The surface this antibody Fv covers is a patch of loops and strands on its target, an EfeO-type cupredoxin-like domain-containing protein from an Actinomycetes bacterium. Every structure and binding effect described here is computed, not measured.

Target: MNQPALTRSPGRASALRRSRLGLGVLAVLLSATFAACGESPDTPSAQYPTTSSTQPAPIAATVLITDGQFDPRSIEIAVGGSVTWKNEDVNPHLIVSATPNVIQSPLIGKAGTYTRTFSSPGEYPYYCTLRNTLKGTVTVR

Starting binder: VH: QVQLVQSGAEVKKPGASVKVSCKASGYNFNYHLMHWVRQAPGQGLEWMGRILPVGNIIKYAPRLQDRVTMTRDTSTSTVYMELSSLRSEDTAVYYCASDLPYIFYWGQGTTVTVSS VL: DVVMTQSPLSLPVTLGQPASISCKSSQSLDDDFDPDGLNWFQQRPGQSPRRLIYQISERSPGVPDRFSGSGSGTDFTLKISRVEAEDVGVYYCLQEGDDRSLFGQGTRLEIK

Predicted starting complex, target first:
Amino acid sequence: MNQPALTRSPGRASALRRSRLGLGVLAVLLSATFAACGESPDTPSAQYPTTSSTQPAPIAATVLITDGQFDPRSIEIAVGGSVTWKNEDVNPHLIVSATPNVIQSPLIGKAGTYTRTFSSPGEYPYYCTLRNTLKGTVTVR
Amino acid sequence: QVQLVQSGAEVKKPGASVKVSCKASGYNFNYHLMHWVRQAPGQGLEWMGRILPVGNIIKYAPRLQDRVTMTRDTSTSTVYMELSSLRSEDTAVYYCASDLPYIFYWGQGTTVTVSS
Amino acid sequence: DVVMTQSPLSLPVTLGQPASISCKSSQSLDDDFDPDGLNWFQQRPGQSPRRLIYQISERSPGVPDRFSGSGSGTDFTLKISRVEAEDVGVYYCLQEGDDRSLFGQGTRLEIK
Repeated sequence: MNQPALTRSPGRASALRRSRLGLGVLAVLLSATFAACGESPDTPSAQYPTTSSTQPAPIAATVLITDGQFDPRSIEIAVGGSVTWKNEDVNPHLIVSATPNVIQSPLIGKAGTYTRTFSSPGEYPYYCTLRNTLKGTVTVR
Repeated sequence: QVQLVQSGAEVKKPGASVKVSCKASGYNFNYHLMHWVRQAPGQGLEWMGRILPVGNIIKYAPRLQDRVTMTRDTSTSTVYMELSSLRSEDTAVYYCASDLPYIFYWGQGTTVTVSS
Repeated sequence: DVVMTQSPLSLPVTLGQPASISCKSSQSLDDDFDPDGLNWFQQRPGQSPRRLIYQISERSPGVPDRFSGSGSGTDFTLKISRVEAEDVGVYYCLQEGDDRSLFGQGTRLEIK
């Protein structure tokens, strides 16, 4: 059975905003700027270094397939973490890793997803076999 | 090492059909595109179509789509190209080619001669 | 419809001299084709083709660095910095697309 012809259309980007949250504070009934604890509401001025040379790798991450690209192209996750590819293109995609042979998705249709859990540290370059100019890398550490 | 081995030469009459095979080895056959390309004597290369064996995803060149059929047998890692209603201008060498990210591997070619 | 046009069609070159081959599309490639999917193939006399360049400018393994590819949009170029005797043959561009791929008509390179 032949598959339908591929069609082209741009993908979409999405963004979410966090709203400020209201919170119950350790409320000494200092409901205002009362003098009892009337020191500045600012946190102590001791500044931590803002430069981080290493952040913990996340345990879950998403790669969008949109506008003929993997976004982000390179991603890091923790050992035991998962990566979800979400196809926002109209065209289907099939992703495989070159070496090692760890990533081997089914066909990922429009709006489809594929999730893979990685148990071994390493670098896993991959590409779409239907358009091999689409390349990416998962780093597991 | 990657190998693509094609079936032998064919001589056909106008109006007949020809089916050329291409057996692949040395790579993951199911997950990479296989192309068919032909070359008439003294002429350039003409892309005929492609197949992704997993999922059986096929695209044909528009000029040939009503006469060409591509199939595959995943158990033998073999693709087939069948061209029907042959004409003398279909005389050519027919190549299969496997599309891997770094290297485009080619079969040895199959000569098809259409003459009355 | 989209056509890939190579120039020149015949390219005699003196050994050791540079050579340049153009491949142009007749229309924009953004809609139906992969804008990065431009390849260059070499076919030596009596042989199957081999890919020299993929993704516009990437050399395939084993291809000498005297071969280079460049271009964008509708205009692409293969360059040979110093032609050697083994470079004799026909050169083809191939534009990959979602529904089809298109070869240029070929450029025959000869040593004069």

HC and LC mark residues of the binder's heavy and light chains, numbered sequentially along each; unmarked residues belong to the target. Each candidate is made from and compared with the reference, the best design so far.

What does glutamine in place of HC Ile57 do to the predicted strength of the complex? Nothing notable, so the starting design remains the reference. The pose shifts, but both residues rest against Leu107 from CDR-H2. Glutamine's methylene groups may supply enough of the greasy contact that isoleucine offers.

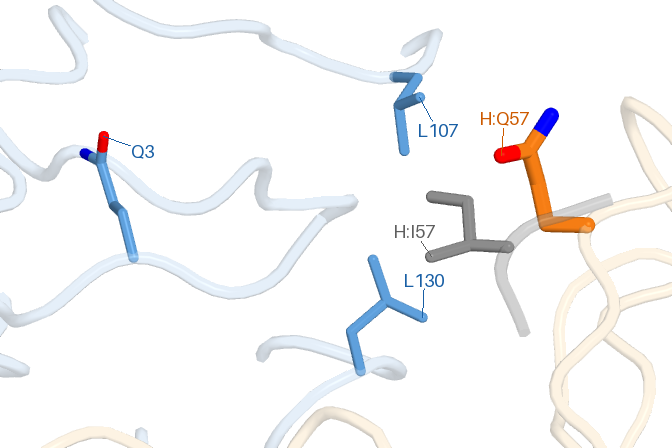
Glutamine in place of HC Ile57 near Gln3, Leu107 and Leu130, with the old side chain gray, the new one orange and target residues blue. Dashes in these pictures mark polar contacts in a single prediction; the text follows the consensus of the predictions, so the two can differ.

Is valine in place of HC Leu52 predicted to be a help, a hindrance or neither? Neither, really, and it is not kept. The shorter CDR-H2 side chain still meets Leu130, and a shift in pose brings HC Val54 against Leu94. Either branched hydrocarbon seems to suit the target's leucine.

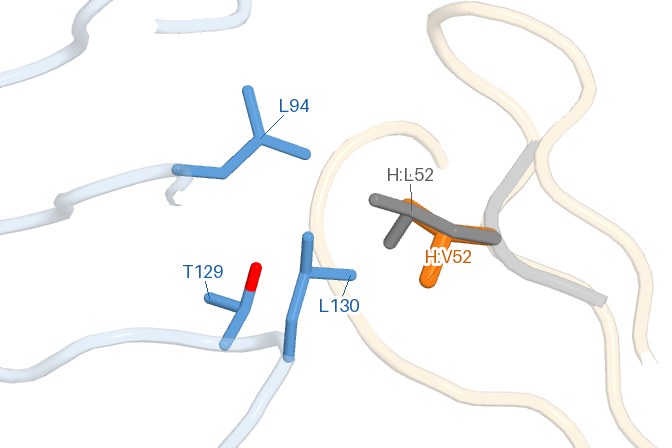
Valine in place of HC Leu52, with Leu94, Thr129 and Leu130.

Does methionine in place of HC Asn56 reduce predicted affinity? No, it leaves it about as is, and the reference stands. Although the pose moves, neither residue holds a steady contact with the target from this CDR-H2 position, which probably explains the indifference.

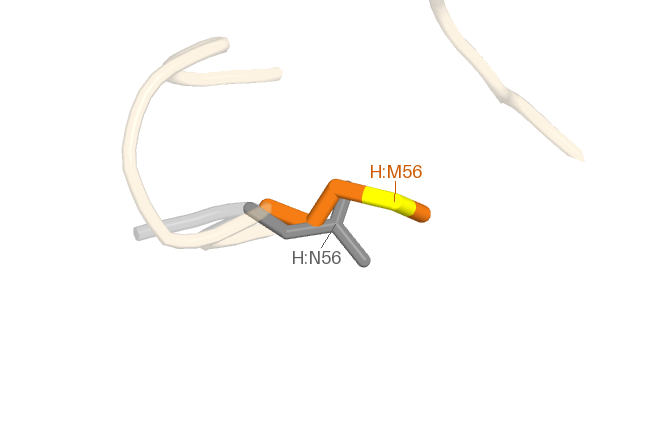
Methionine in place of HC Asn56, with no target residue close enough to draw.

What do tyrosine in place of HC His32, valine in place of HC Arg50 and asparagine in place of LC Asp36 do to predicted affinity? They lower it sharply, and the candidate is dropped. In the reference, HC His32 lies against Tyr127 and hydrogen-bonds to it, HC Arg50 grazes Leu130, and LC Asp36 leans on Thr133. The candidate has no reliable pose, so its contacts cannot be read, and no single mutation can be blamed.

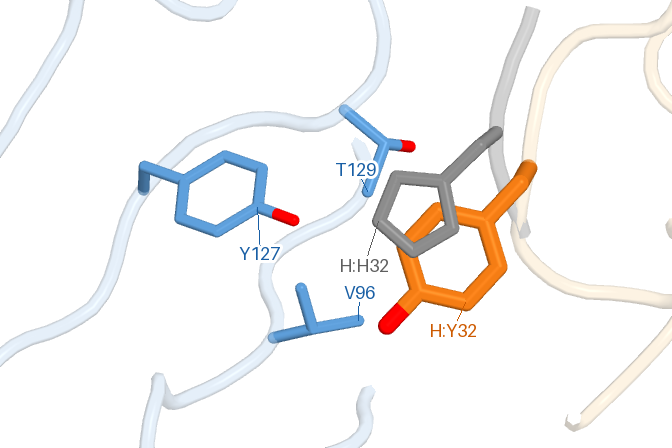
Tyrosine in place of HC His32, with Val96, Tyr127 and Thr129.

Do serine in place of HC Asn56, tyrosine in place of LC Gly37 and threonine in place of LC Gln55 weaken predicted binding? Yes, they do, so none is kept. The binder takes a different pose, with HC position 56 still lacking a steady partner. LC Gly37 only brushes Thr133, whereas the tyrosine lies against Arg131. LC Thr55 keeps the contact with Thr133 and reaches Thr7, but lacks glutamine's hydrogen bond to Lys135. That loss or the added bulk could be responsible.

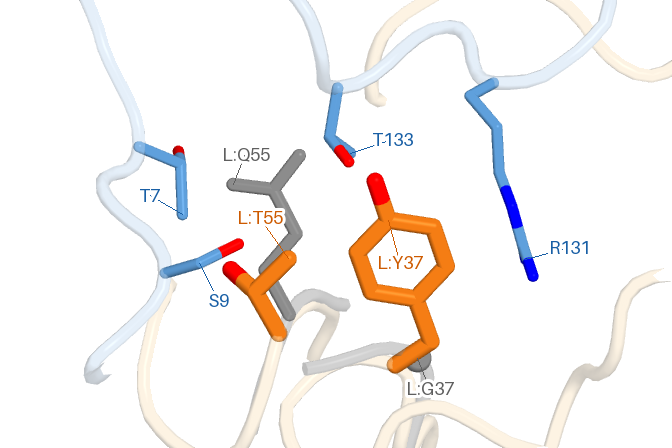
Threonine in place of LC Gln55 and tyrosine in place of LC Gly37, with Thr7, Ser9, Arg131 and Thr133.

What do leucine in place of HC Gly55, tryptophan in place of HC Lys59 and threonine in place of HC Leu100 do to the modelled strength of the complex? They weaken it greatly, and the reference is unchanged. Beforehand, HC Gly55 has no steady contact, HC Lys59 rests on Ala5, and HC Leu100 skims Asn132. Afterward, no dependable pose emerges. Extra bulk might distort CDR-H2, but the mutations' effects cannot be separated.

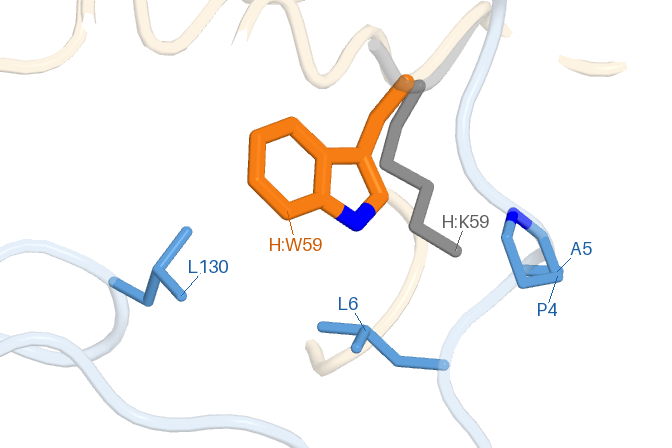
Tryptophan in place of HC Lys59, overlaid on the reference pose near Pro4, Ala5, Leu6 and Leu130.

What is the computed verdict on alanine in place of HC Leu33: help, hindrance or neither? A major hindrance, and it is discarded. This CDR-H1 leucine presses against Leu130, and trimming it to a methyl group leaves no trustworthy pose. Since the mutation comes alone, the leucine looks like a hydrophobic anchor, though it may also support its own loop.

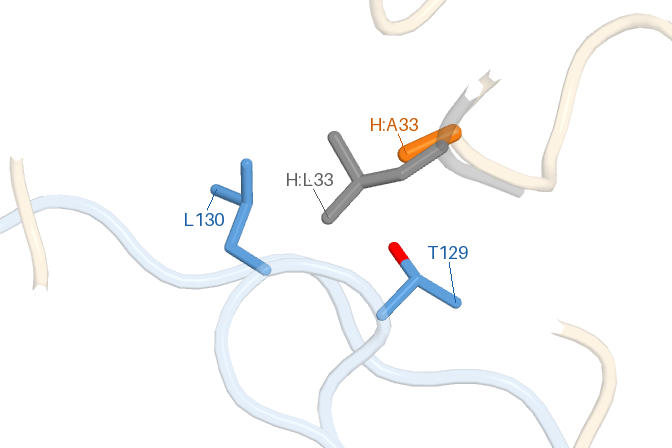
Alanine in place of HC Leu33, overlaid on the reference pose near Thr129 and Leu130.

Does histidine in place of LC Gly37 reduce predicted affinity? Yes, it reduces it, so glycine stays. The ring settles against Thr133, which glycine hardly reaches, but the pose shifts and neighboring LC Asp36 loses its own contact with Thr133. Together with the earlier tyrosine candidate, this suggests that CDR-L1 needs glycine's small size or flexibility here.

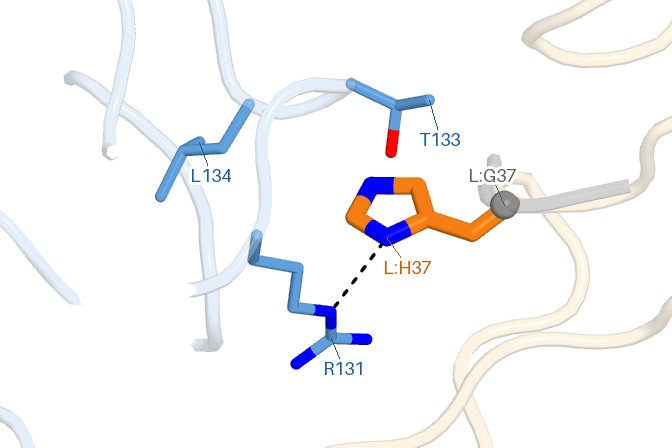
Histidine in place of LC Gly37, with Arg131, Thr133 and Leu134.

What does alanine in place of HC Val54 do to predicted affinity? It raises it, and this candidate becomes the reference. Both side chains make only glancing contact with Leu94, so the contacts do not explain the gain. The pose shifts, and perhaps a smaller residue lets CDR-H2 sit more comfortably.

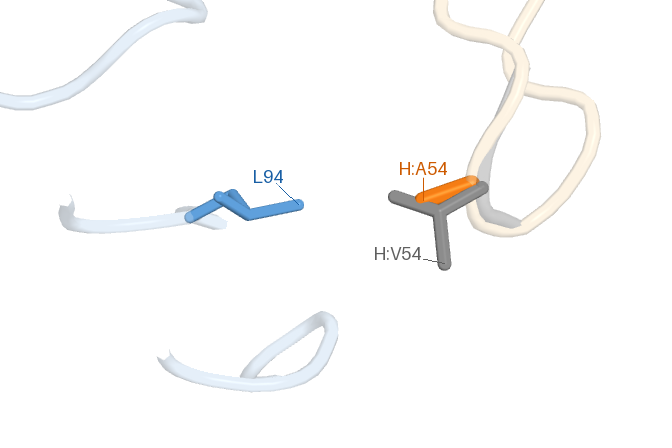
Alanine in place of HC Val54, beside Leu94.

Do threonine in place of HC Asn28, glycine in place of HC Ile57 and asparagine in place of LC Asp34 weaken modelled binding? Yes, severely, and all are dropped. In the reference, HC Asn28 hydrogen-bonds to Gln104 and HC Ile57 touches Leu107. LC Asp34 sits against Arg131 and Thr133, forming a salt bridge with the first and a hydrogen bond with the second. The candidate finds no convincing pose. Losing the negative charge or the side chain facing Leu107 could matter, but neither loss is isolated.

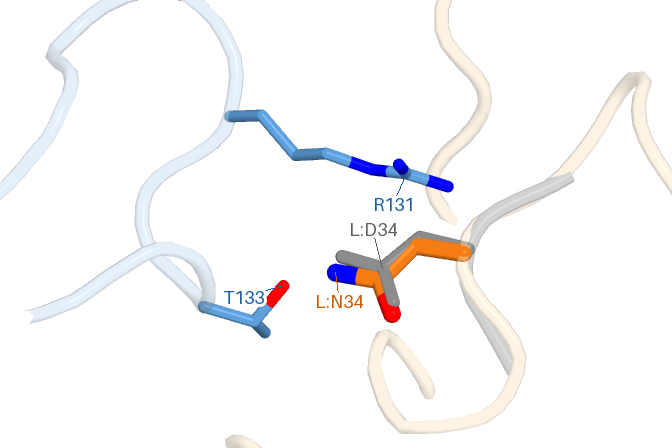
Asparagine in place of LC Asp34, overlaid on the reference pose near Arg131 and Thr133.

What does serine in place of HC Asn28 do to the predicted strength of the complex? Nothing notable, and the reference stands. The pose shifts, and the hydrogen bond from this CDR-H1 position to Gln104 fades to a faint touch. That bond appears dispensable, perhaps because water can satisfy the same polar groups.

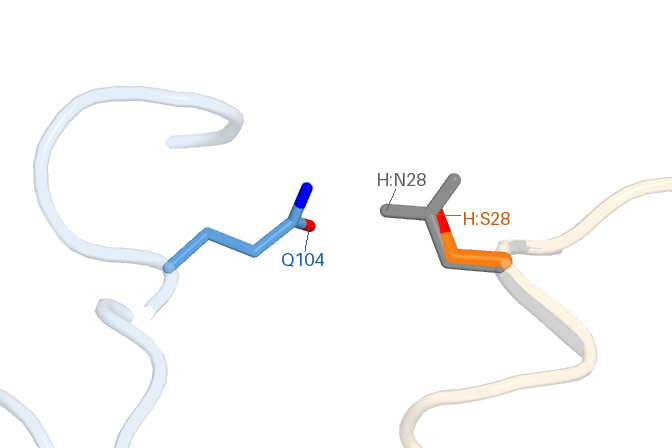
Serine in place of HC Asn28, beside Gln104.

Is methionine in place of HC Pro101 expected to help binding, hinder it or do neither? It helps, giving a new reference that also carries HC Ala54. Proline meets Tyr127, while the longer, flexible methionine spreads across Tyr127, Asn132 and Lys135. As the pose adjusts, the backbone of HC Leu100 gains a hydrogen bond to Tyr127. Broader packing and a CDR-H3 backbone freed from proline's ring may both contribute.

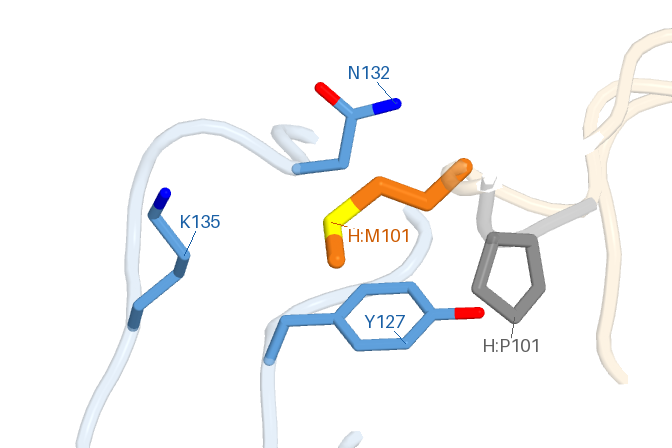
Methionine in place of HC Pro101, with Tyr127, Asn132 and Lys135.

Do asparagine in place of HC Tyr31, tyrosine in place of HC His32 and tyrosine in place of LC Arg100 reduce predicted affinity? No, they raise it, and all join the reference. HC Asn31 keeps the contact with Leu94 and the backbone hydrogen bond to Thr129 but gives up Gln104, as does HC Asn28 in the shifted pose. HC His32 by now only grazes Val96, Tyr127 and Thr129, whereas the larger tyrosine sits firmly on Val96 and Thr129. LC position 100 has no steady contact either way.

The closer packing is a plausible reason, but credit belongs to the set. HC Tyr32 also appears in an earlier, much poorer candidate, so the surrounding residues evidently matter.

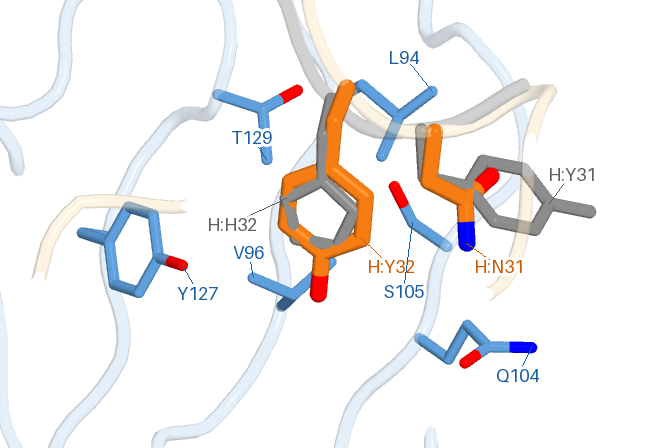
Asparagine in place of HC Tyr31 and tyrosine in place of HC His32, with Leu94, Val96, Gln104, Tyr127 and Thr129.

What does glutamate in place of LC Asp34 do to predicted affinity? Nothing meaningful; it holds steady, and aspartate stays. The longer acid preserves the salt bridge to Arg131 and the hydrogen bond to Thr133, though it no longer lies against the threonine. It adds a salt bridge to Arg18, and the shifted pose brings HC Ile57 onto Leu130, without net benefit. Either acid seems adequate in this CDR-L1 position.

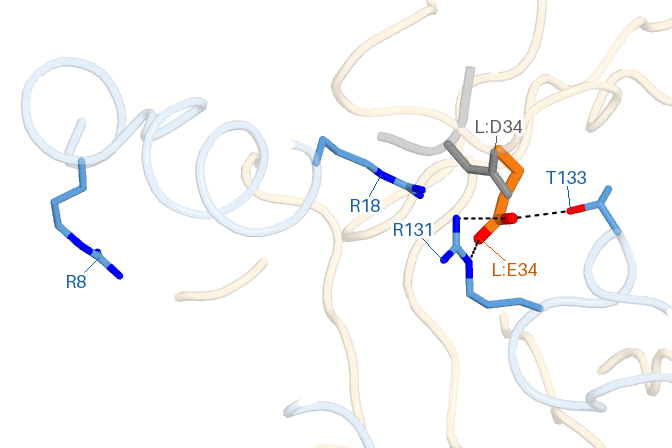
Glutamate in place of LC Asp34, with Arg8, Arg18, Arg131 and Thr133.

The best design overall carries HC Asn31, HC Tyr32, HC Ala54, HC Met101 and LC Tyr100. It is predicted to bind far better than the starting design, with a confidently modelled interface.

Final binder: VH: QVQLVQSGAEVKKPGASVKVSCKASGYNFNNYLMHWVRQAPGQGLEWMGRILPAGNIIKYAPRLQDRVTMTRDTSTSTVYMELSSLRSEDTAVYYCASDLMYIFYWGQGTTVTVSS VL: DVVMTQSPLSLPVTLGQPASISCKSSQSLDDDFDPDGLNWFQQRPGQSPRRLIYQISERSPGVPDRFSGSGSGTDFTLKISRVEAEDVGVYYCLQEGDDYSLFGQGTRLEIK

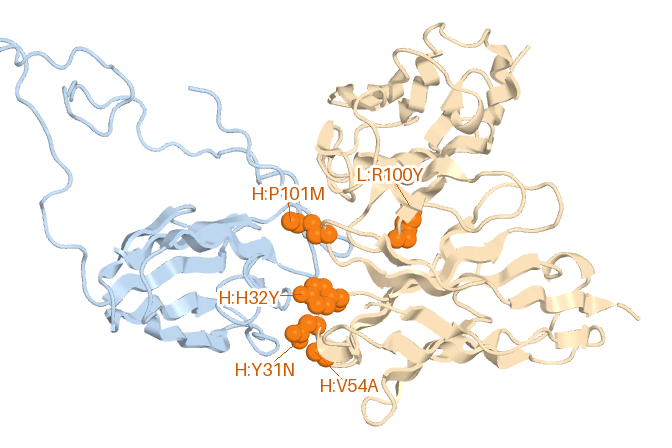
The final complex, with the target pale blue, the binder pale orange and side chains that differ from the start as orange spheres.

For this target, the predictions favor nonpolar packing from the heavy chain. That means leucine at HC 33 and leucine or valine at HC 52 against Leu130, isoleucine or glutamine at HC 57 against Leu107, and methionine at HC 101 across Tyr127 and Asn132. Alanine is preferred to valine at HC 54. In the company tested, HC Asn31 and HC Tyr32 suit the patch of Leu94, Val96 and Thr129, while contact with Gln104 looks optional.

The favored models also have polar partners for the stretch from Arg131 to Lys135: an acid at LC 34 for Arg131 and Thr133, HC Asp99 for Asn132, and LC Gln55 for Asn132 and Lys135. LC Asp32 pairs with Arg12, though neither it nor HC Asp99 is varied here. The predictions argue against cutting HC Leu33 back to alanine, putting a ring in place of LC Gly37, or assuming that an added contact means tighter binding.